Fitting a nanobody to a charged, partly nonpolar face of the ribonuclease P protein

An arginine-rich surface with nonpolar side chains among its charges poses a mixed chemical problem. Salt bridges must compete with water, while exposed hydrocarbon needs a partner of matching shape. The target here, the protein component of bacterial ribonuclease P, offered such a surface, mostly on helices. All structures were computer models, so every effect on binding is a prediction and not a measurement.

Target sequence: MERLQSHRDFVTVLKRRRKAGGKDIVVHYLVPDDHHDDDDRTVHRRLGLAVSKSVGHAVTRNTVKRRFRVLARAHEDLLPAHCDIVLRAKPSAATASFASLDQQIAKAFATVAHKVAEA

Starting nanobody: EVQLVESGGGLVQPGGSLRLSCTASGMVSSIDYMGWYRQAPGNQRELAATIFEGGKLYYADSVKGRFTISRDKNTVYLQMNSLKPEDTAVYYCHLYKEYSPYRDDSYWGQGTQVTVSS

Predicted starting complex, target first:
Amino acid sequence: MERLQSHRDFVTVLKRRRKAGGKDIVVHYLVPDDHHDDDDRTVHRRLGLAVSKSVGHAVTRNTVKRRFRVLARAHEDLLPAHCDIVLRAKPSAATASFASLDQQIAKAFATVAHKVAEA
Amino acid sequence: EVQLVESGGGLVQPGGSLRLSCTASGMVSSIDYMGWYRQAPGNQRELAATIFEGGKLYYADSVKGRFTISRDKNTVYLQMNSLKPEDTAVYYCHLYKEYSPYRDDSYWGQGTQVTVSS
């Protein structure tokens, strides 16, 4: 999974207003419009993390970001092969257990795949 | 590249114990995270236990107090005590490595079957 690198790319994903939520997280998603940058034989997934100051101080935010990177990578195969994802922390993510975040991310990614398949 | 080999699964009676091991092979100079997931038939894969940054341990509520994760260099262990039929699953070793701010990878073992049956 690659990283979303620009503010514009974050805003583009968030403006689509397509999401799957959990108790402590929100997953925003976008399927890119065409395949001219993509090979059908390749996987193109990009991840952005949205962990605002409402989650806590810098040490807390960095801990939540690291947990999100590990867990998003662990469940990457549940996502569509071509998607942009913004994984957003609710303030309560700072106190959620690692096992709870694991379950929520897995469920949200599976929900994203289901919604993309129905679209 | 990096390969994970699990062992120690098997058939055991309820109340019994098993010890799983998983060894990372290949040139992995440091490992950020090692853990165990499990998947029962018809279910999604779920976290069982992990050893994370600085030796911090996390357990799923369903195994807390019965399972103990530990690590020695490139090998992670899962001691499973007081086993229940509900613990029947394929157990997968998981390794996460961050190589740079722009590159990370997850690695998975082949899985080892644990069956708890009366």
């Amino acid at each position: 999974m690659e990283r979303l690198q620009s503010h514009r790319d974050f805003v583009t994903v968030l403006k689509r207003r397509r999401k799957a939520g959990g108790k402590d997280i929100v997953v925003h998603y976008l399927v890119p419009d065409d395949h001219h940058d993509d090979d059908d034989r390749t996987v193109h997934r990009r991840l952005g993390l949205a962990v605002s100051k409402s989650v806590g101080h810098a040490v807390t935010r960095n801990t939540v970001k690291r947990r999100f990177r590990v867990l998003a990578r662990a469940h990457e195969d549940l996502l569509p092969a071509h998607c942009d994802i913004v994984l957003r922390a609710k303030p309560s993510a700072a106190t959620a257990s690692f096992a709870s975040l694991d379950q929520q991310i897995a469920k949200a990614f599976a929900t994203v795949a289901h919604k993309v398949a129905e679209a | 590249e990096v390969q994970l080999v699990e062992s120690g699964g098997g058939l055991v009676q309820p109340g019994g114990s098993l010890r799983l091991s998983c060894t990372a092979s290949g040139m992995v100079s440091s490992i950020d995270y090692m853990g165990w997931y499990r998947q029962a038939p018809g279910n999604q894969r779920e976290l069982a236990a992990t050893i994370f940054e600085g030796g911090k341990l996390y357990y799923a509520d369903s195994v807390k107090g019965r399972f103990t994760i530990s690590r020695d260099k490139n090998t992670v262990y899962l001691q499973m005590n007081s086993l229940k039929p509900e613990d029947t699953a394929v157990y997968y070793c998981h390794l996460y490595k961050e190589y740079s701010p722009y590159r990370d990878d997850s690695y998975w073992g082949q899985g080892t079957q644990v069956t708890v049956s009366s």

Residues are numbered sequentially along each chain, without an antibody numbering scheme. Edits were made to the binder, each time on the running best, initially the starting nanobody.

Y33R: predicted binding deteriorated sharply versus the running best. In CDR1, Tyr33 had rested against the target's Val70 and Phe98, and with arginine there was no reliable model of the complex. A flexible cation was probably a poor substitute for a ring on this nonpolar patch.

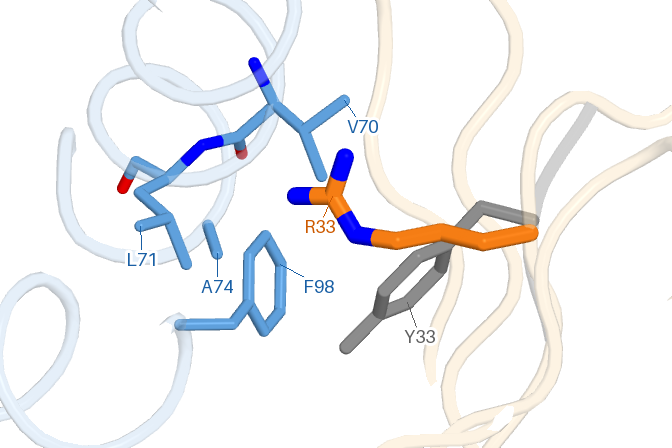
Y33R laid onto the earlier pose near target Val70, Leu71, Ala74 and Phe98, with the old side chain gray, the new one orange and target residues blue. These views use one predicted model apiece and draw its polar contacts as dashes; the text goes by what most predictions agree on, which may be fewer bonds.

The D32L change was predicted to hurt binding badly. Asp32, also in CDR1, had formed a salt bridge with the target's Arg66, which leucine only grazed. The binder's Glu98 also lost its bridge to Arg69. New contacts from CDR3's Tyr102 to the target's Arg3 and Gln5 apparently could not compensate.

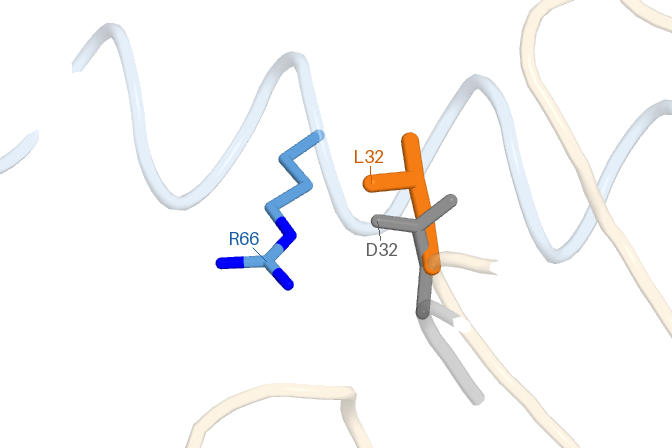
D32L beside target Arg66.

With Y96L, E98F and D104S together, the modelled binder appeared to bind far less tightly. In CDR3, Tyr96 had lain against the target's Arg69, Val70 and Arg73, Glu98 had paired with Arg3 and Arg69, and Asp104 with Arg3 and Arg73. A ring and two charges vanished at once and no dependable pose remained, so no single edit could be blamed.

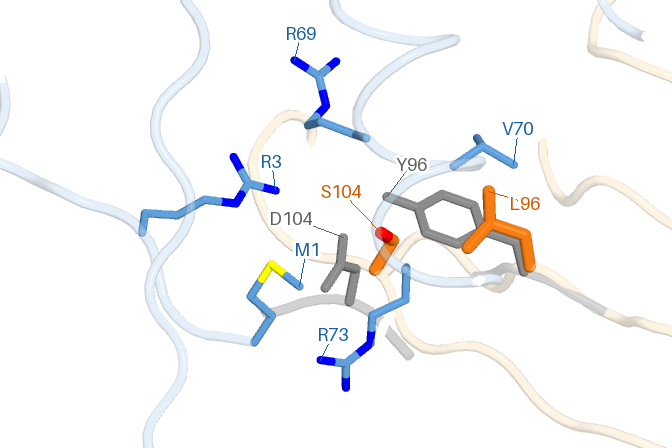
D104S and Y96L laid onto the earlier pose near target Arg3, Arg69, Val70 and Arg73.

Introducing D32T greatly decreased predicted affinity, and the binder could not be placed with confidence. Threonine is polar but, like leucine, cannot form a salt bridge with the target's Arg66. The two results suggested that the starting design depended on this negative charge.

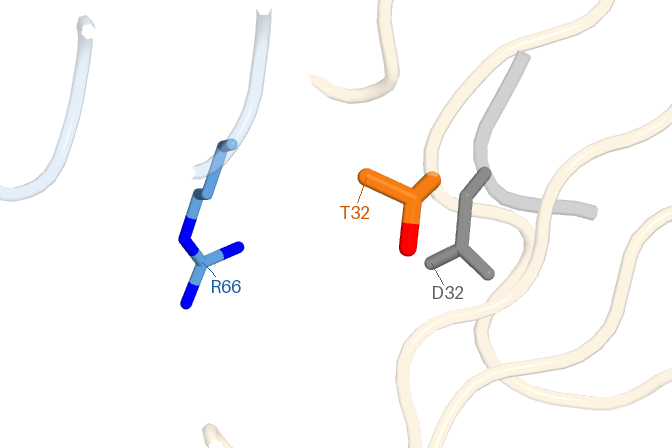
D32T beside target Arg66.

P101R: predicted binding held roughly steady, and the edit was not kept. CDR3's Pro101 had hydrogen-bonded to the target's Arg3 through its backbone. Arginine preserved that bond, which needs no particular side chain.

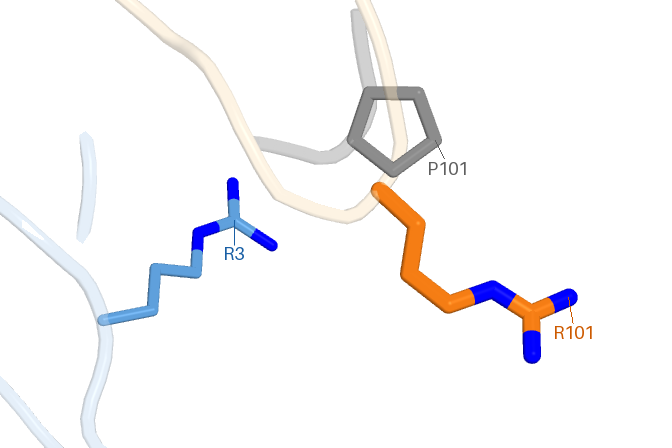
P101R beside target Arg3.

The D105Y change was predicted to help binding and entered the running best. Asp105 in CDR3 had formed a salt bridge with the target's Arg73, whereas tyrosine hardly reached it. The contacts did not explain the gain, though they showed that this bridge was dispensable.

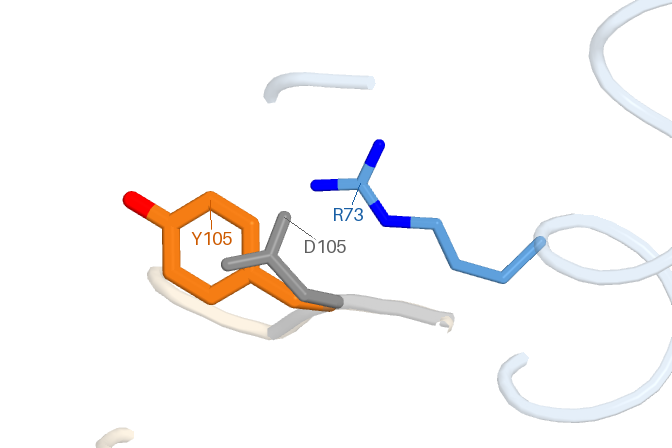
D105Y beside target Arg73.

With T50Y, Y58T and S106N, the modelled binder appeared to bind more tightly, and all three were carried forward. In CDR2, both replacements stayed against the target's Phe98, although position 58 gave up a hydrogen bond to Arg67. In CDR3, Ser106 had by then only brushed the target's Arg73 and Ala74, while asparagine lay against Arg73 and hydrogen-bonded to its backbone. The relocated ring and the new bond were both plausible contributors, but this design could not separate them.

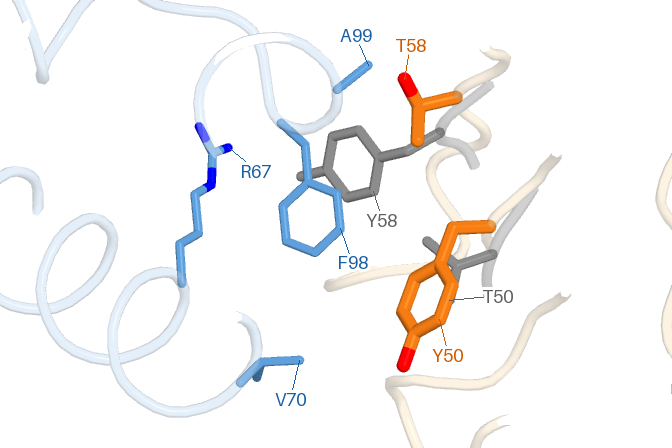
Y58T and T50Y near target Arg67, Val70, Phe98 and Ala99.

Introducing P101K left predicted affinity essentially unchanged, and proline stayed. Lysine kept the backbone bond to the target's Arg3 but lost proline's contact with Arg69, while the binder's Glu98 regained a bridge to Arg3. Again the side chain here seemed to matter little.

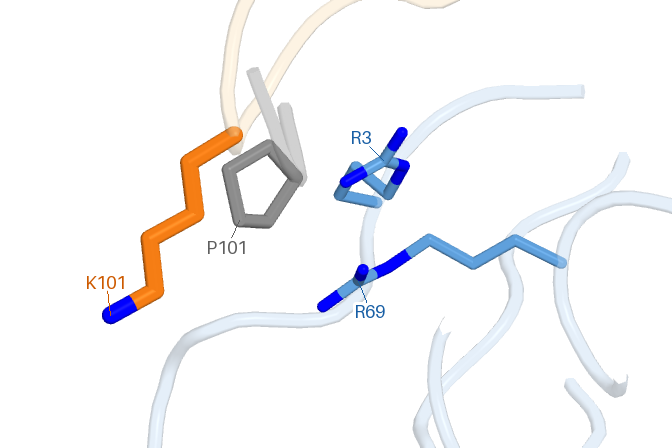
P101K beside target Arg3 and Arg69.

T58D: predicted binding improved, giving a new running best. Threonine had simply touched the target's Phe98. Aspartate contacted both Phe98 and Ala99 and hydrogen-bonded to their backbone. These residues begin a helix, where backbone NH groups lack helical partners and a carboxylate is typically welcome, a likely reason for the gain. Elsewhere, the binder's Asn106 gained a hydrogen bond to Glu76, and Tyr33 slipped off Phe98.

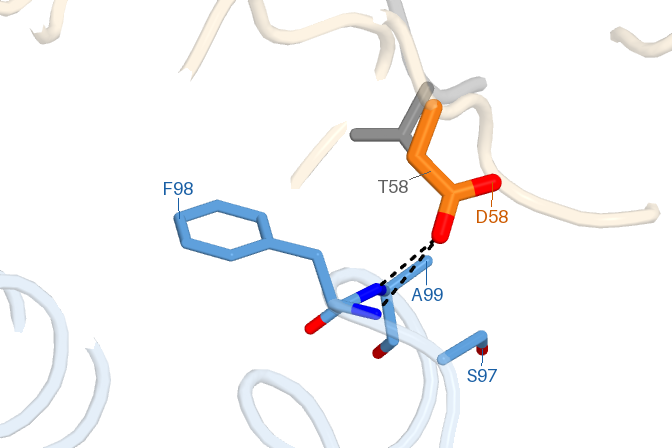
T58D beside target Ser97, Phe98 and Ala99.

The Y33S change was predicted to hurt binding severely. Tyr33 now lay against the target's Arg66 and Val70, and serine scarcely reached Val70. Framework contacts also disappeared, including the hydrogen bond from the binder's Arg45 to the backbone of Ala74. The large ring may have helped seat the whole nanobody.

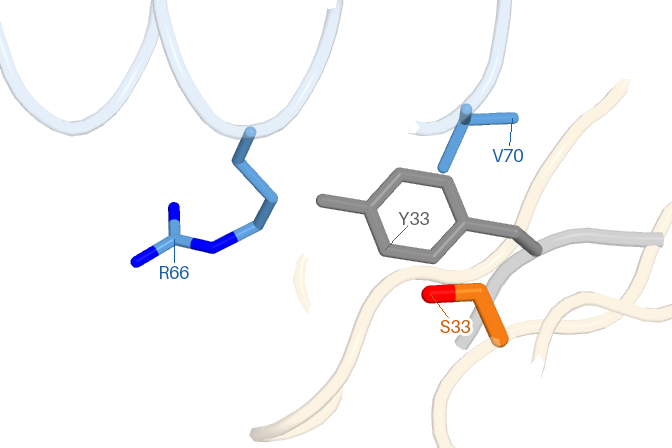
Y33S beside target Arg66 and Val70.

With Y33H, the modelled binder appeared to bind much less tightly. Histidine still touched the target's Arg66 and Val70, yet the framework lost the same contacts with Ala74, His75 and Leu78 as it had with serine. Touching the same partners was not enough, perhaps because imidazole is smaller and more polar than tyrosine's ring.

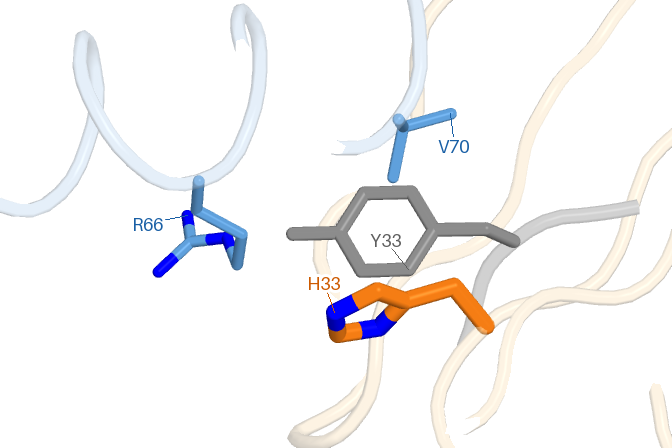
Y33H beside target Arg66 and Val70.

Introducing E98F left predicted affinity about the same, and it was not adopted. Phenylalanine gave up the salt bridge to the target's Arg69 but still lay against it. An aromatic ring can pack along an arginine, which may have offset the missing charge.

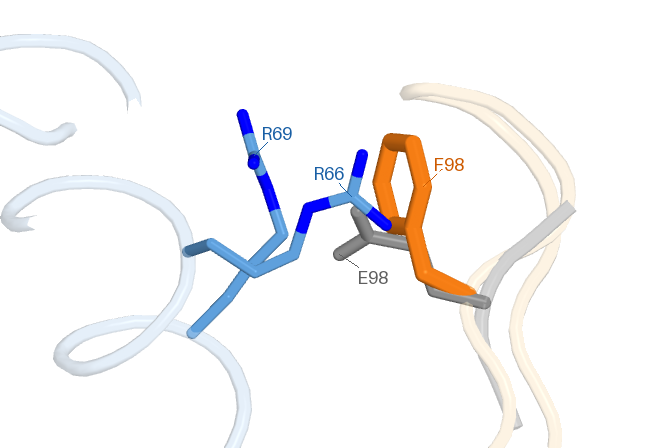
E98F beside target Arg66 and Arg69.

Y50Q: predicted binding deteriorated steeply. In the running best, Tyr50 spanned the target's Val70 and Phe98, and glutamine yielded no trustworthy pose. A flexible polar amide presumably could not cover this nonpolar patch as a ring did.

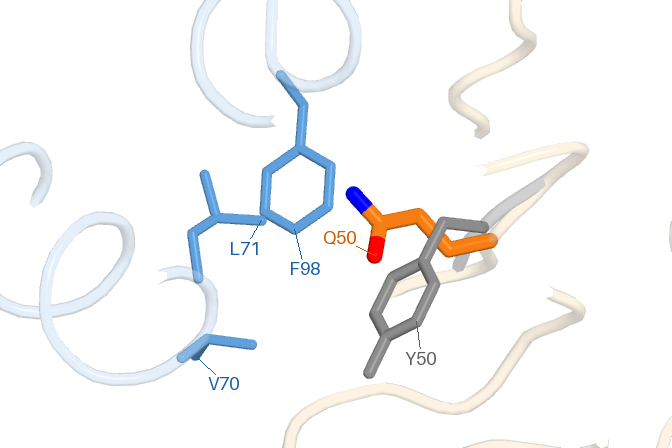
Y50Q laid onto the earlier pose near target Val70, Leu71 and Phe98.

The Y50T change was predicted to hurt binding greatly. Restoring the original threonine kept contact with the target's Phe98 but lost Val70, and the framework's Tyr37 left Ala74 and His75. This reversal isolated one edit from the earlier trio and showed that Tyr50 mattered in the running best, probably through its longer reach.

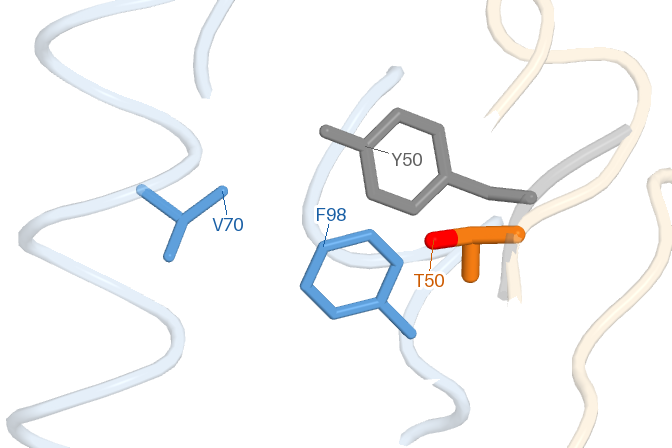
Y50T beside target Val70 and Phe98.

With D104S alone, the modelled binder appeared to bind about as tightly, and aspartate was retained. Serine lost the salt bridges to the target's Arg3 and Arg73 but kept the backbone hydrogen bond to Arg73 and added one from its side chain. Since E98F had also been tolerated, suspicion for the earlier triple edit fell on Y96L, although losing both acids together, or the different background, could also have been responsible.

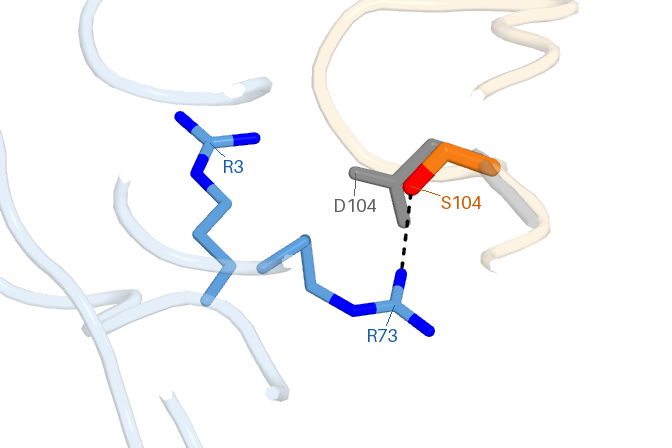
D104S beside target Arg3 and Arg73.

Introducing Y50R, Y96F and P101A greatly decreased predicted affinity, and the binder shifted on the target. Arg50 kept Phe98 and formed a salt bridge with the target's Asp102 but lost Val70. Phe96 held Val70 and Arg73 while exchanging Arg69 for Ala74, and the backbone of Ala101 bonded to Arg73 instead of Arg3. Losing Tyr50 fitted the other results at that position, but the edits were not tested separately.

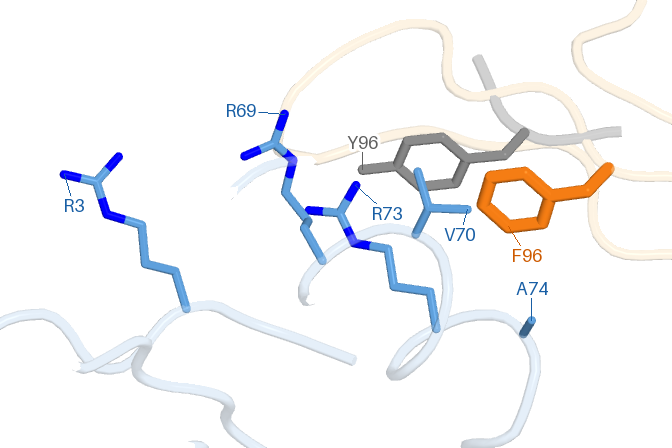
Y96F near target Arg69, Val70, Arg73 and Ala74.

Y33V, Y50R and F52L: predicted binding deteriorated sharply, leaving no credible pose. Tyr33 had covered the target's Arg66 and Val70, Tyr50 had covered Val70 and Phe98, and CDR2's Phe52 had lain against Arg67 and Phe98. Stripping these neighbouring rings probably dismantled the nonpolar core of the interface, though their individual shares were unknown.

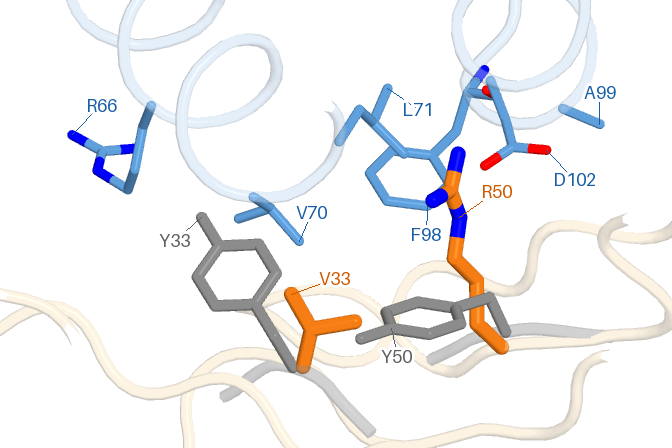
Y50R and Y33V laid onto the earlier pose near target Arg66, Val70, Phe98 and Asp102.

The best design overall emerged from T58D and differed from the start by T50Y, Y58D, D105Y and S106N. It was predicted to bind far better than the starting nanobody, with a confidently modelled interface.

Final nanobody: EVQLVESGGGLVQPGGSLRLSCTASGMVSSIDYMGWYRQAPGNQRELAAYIFEGGKLDYADSVKGRFTISRDKNTVYLQMNSLKPEDTAVYYCHLYKEYSPYRDYNYWGQGTQVTVSS

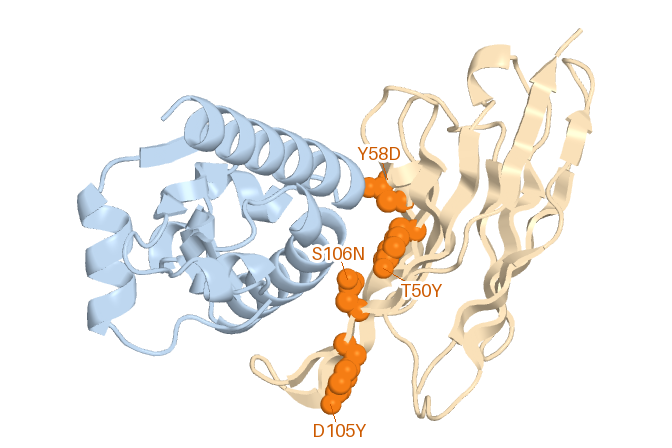
The final complex, with the target pale blue, the binder pale orange and side chains that differ from the start as orange spheres.

Above all, the predictions favored large aromatic side chains over the target's Val70 and Phe98, supplied by the binder's Tyr33 and Tyr50. They also favored aspartate at binder position 58, facing the backbone of Phe98 and Ala99. Phe52, Tyr96 and Asn106 contributed contacts, and the framework covered the target's Ala74, His75 and Asp102, but none of these binder residues was tested alone.

Around the target's arginines, the predictions favored charge only selectively. Asp32 mattered in the starting design, although its bridge to Arg66 was absent from the final model. The acids at binder positions 98 and 104 were individually replaceable, tyrosine was preferred to aspartate at 105, and position 101 tolerated arginine or lysine. The changes to avoid were replacing Tyr33 or Tyr50 with smaller, more polar or positively charged residues, neutralizing Asp32, and removing several interface rings or charges at once.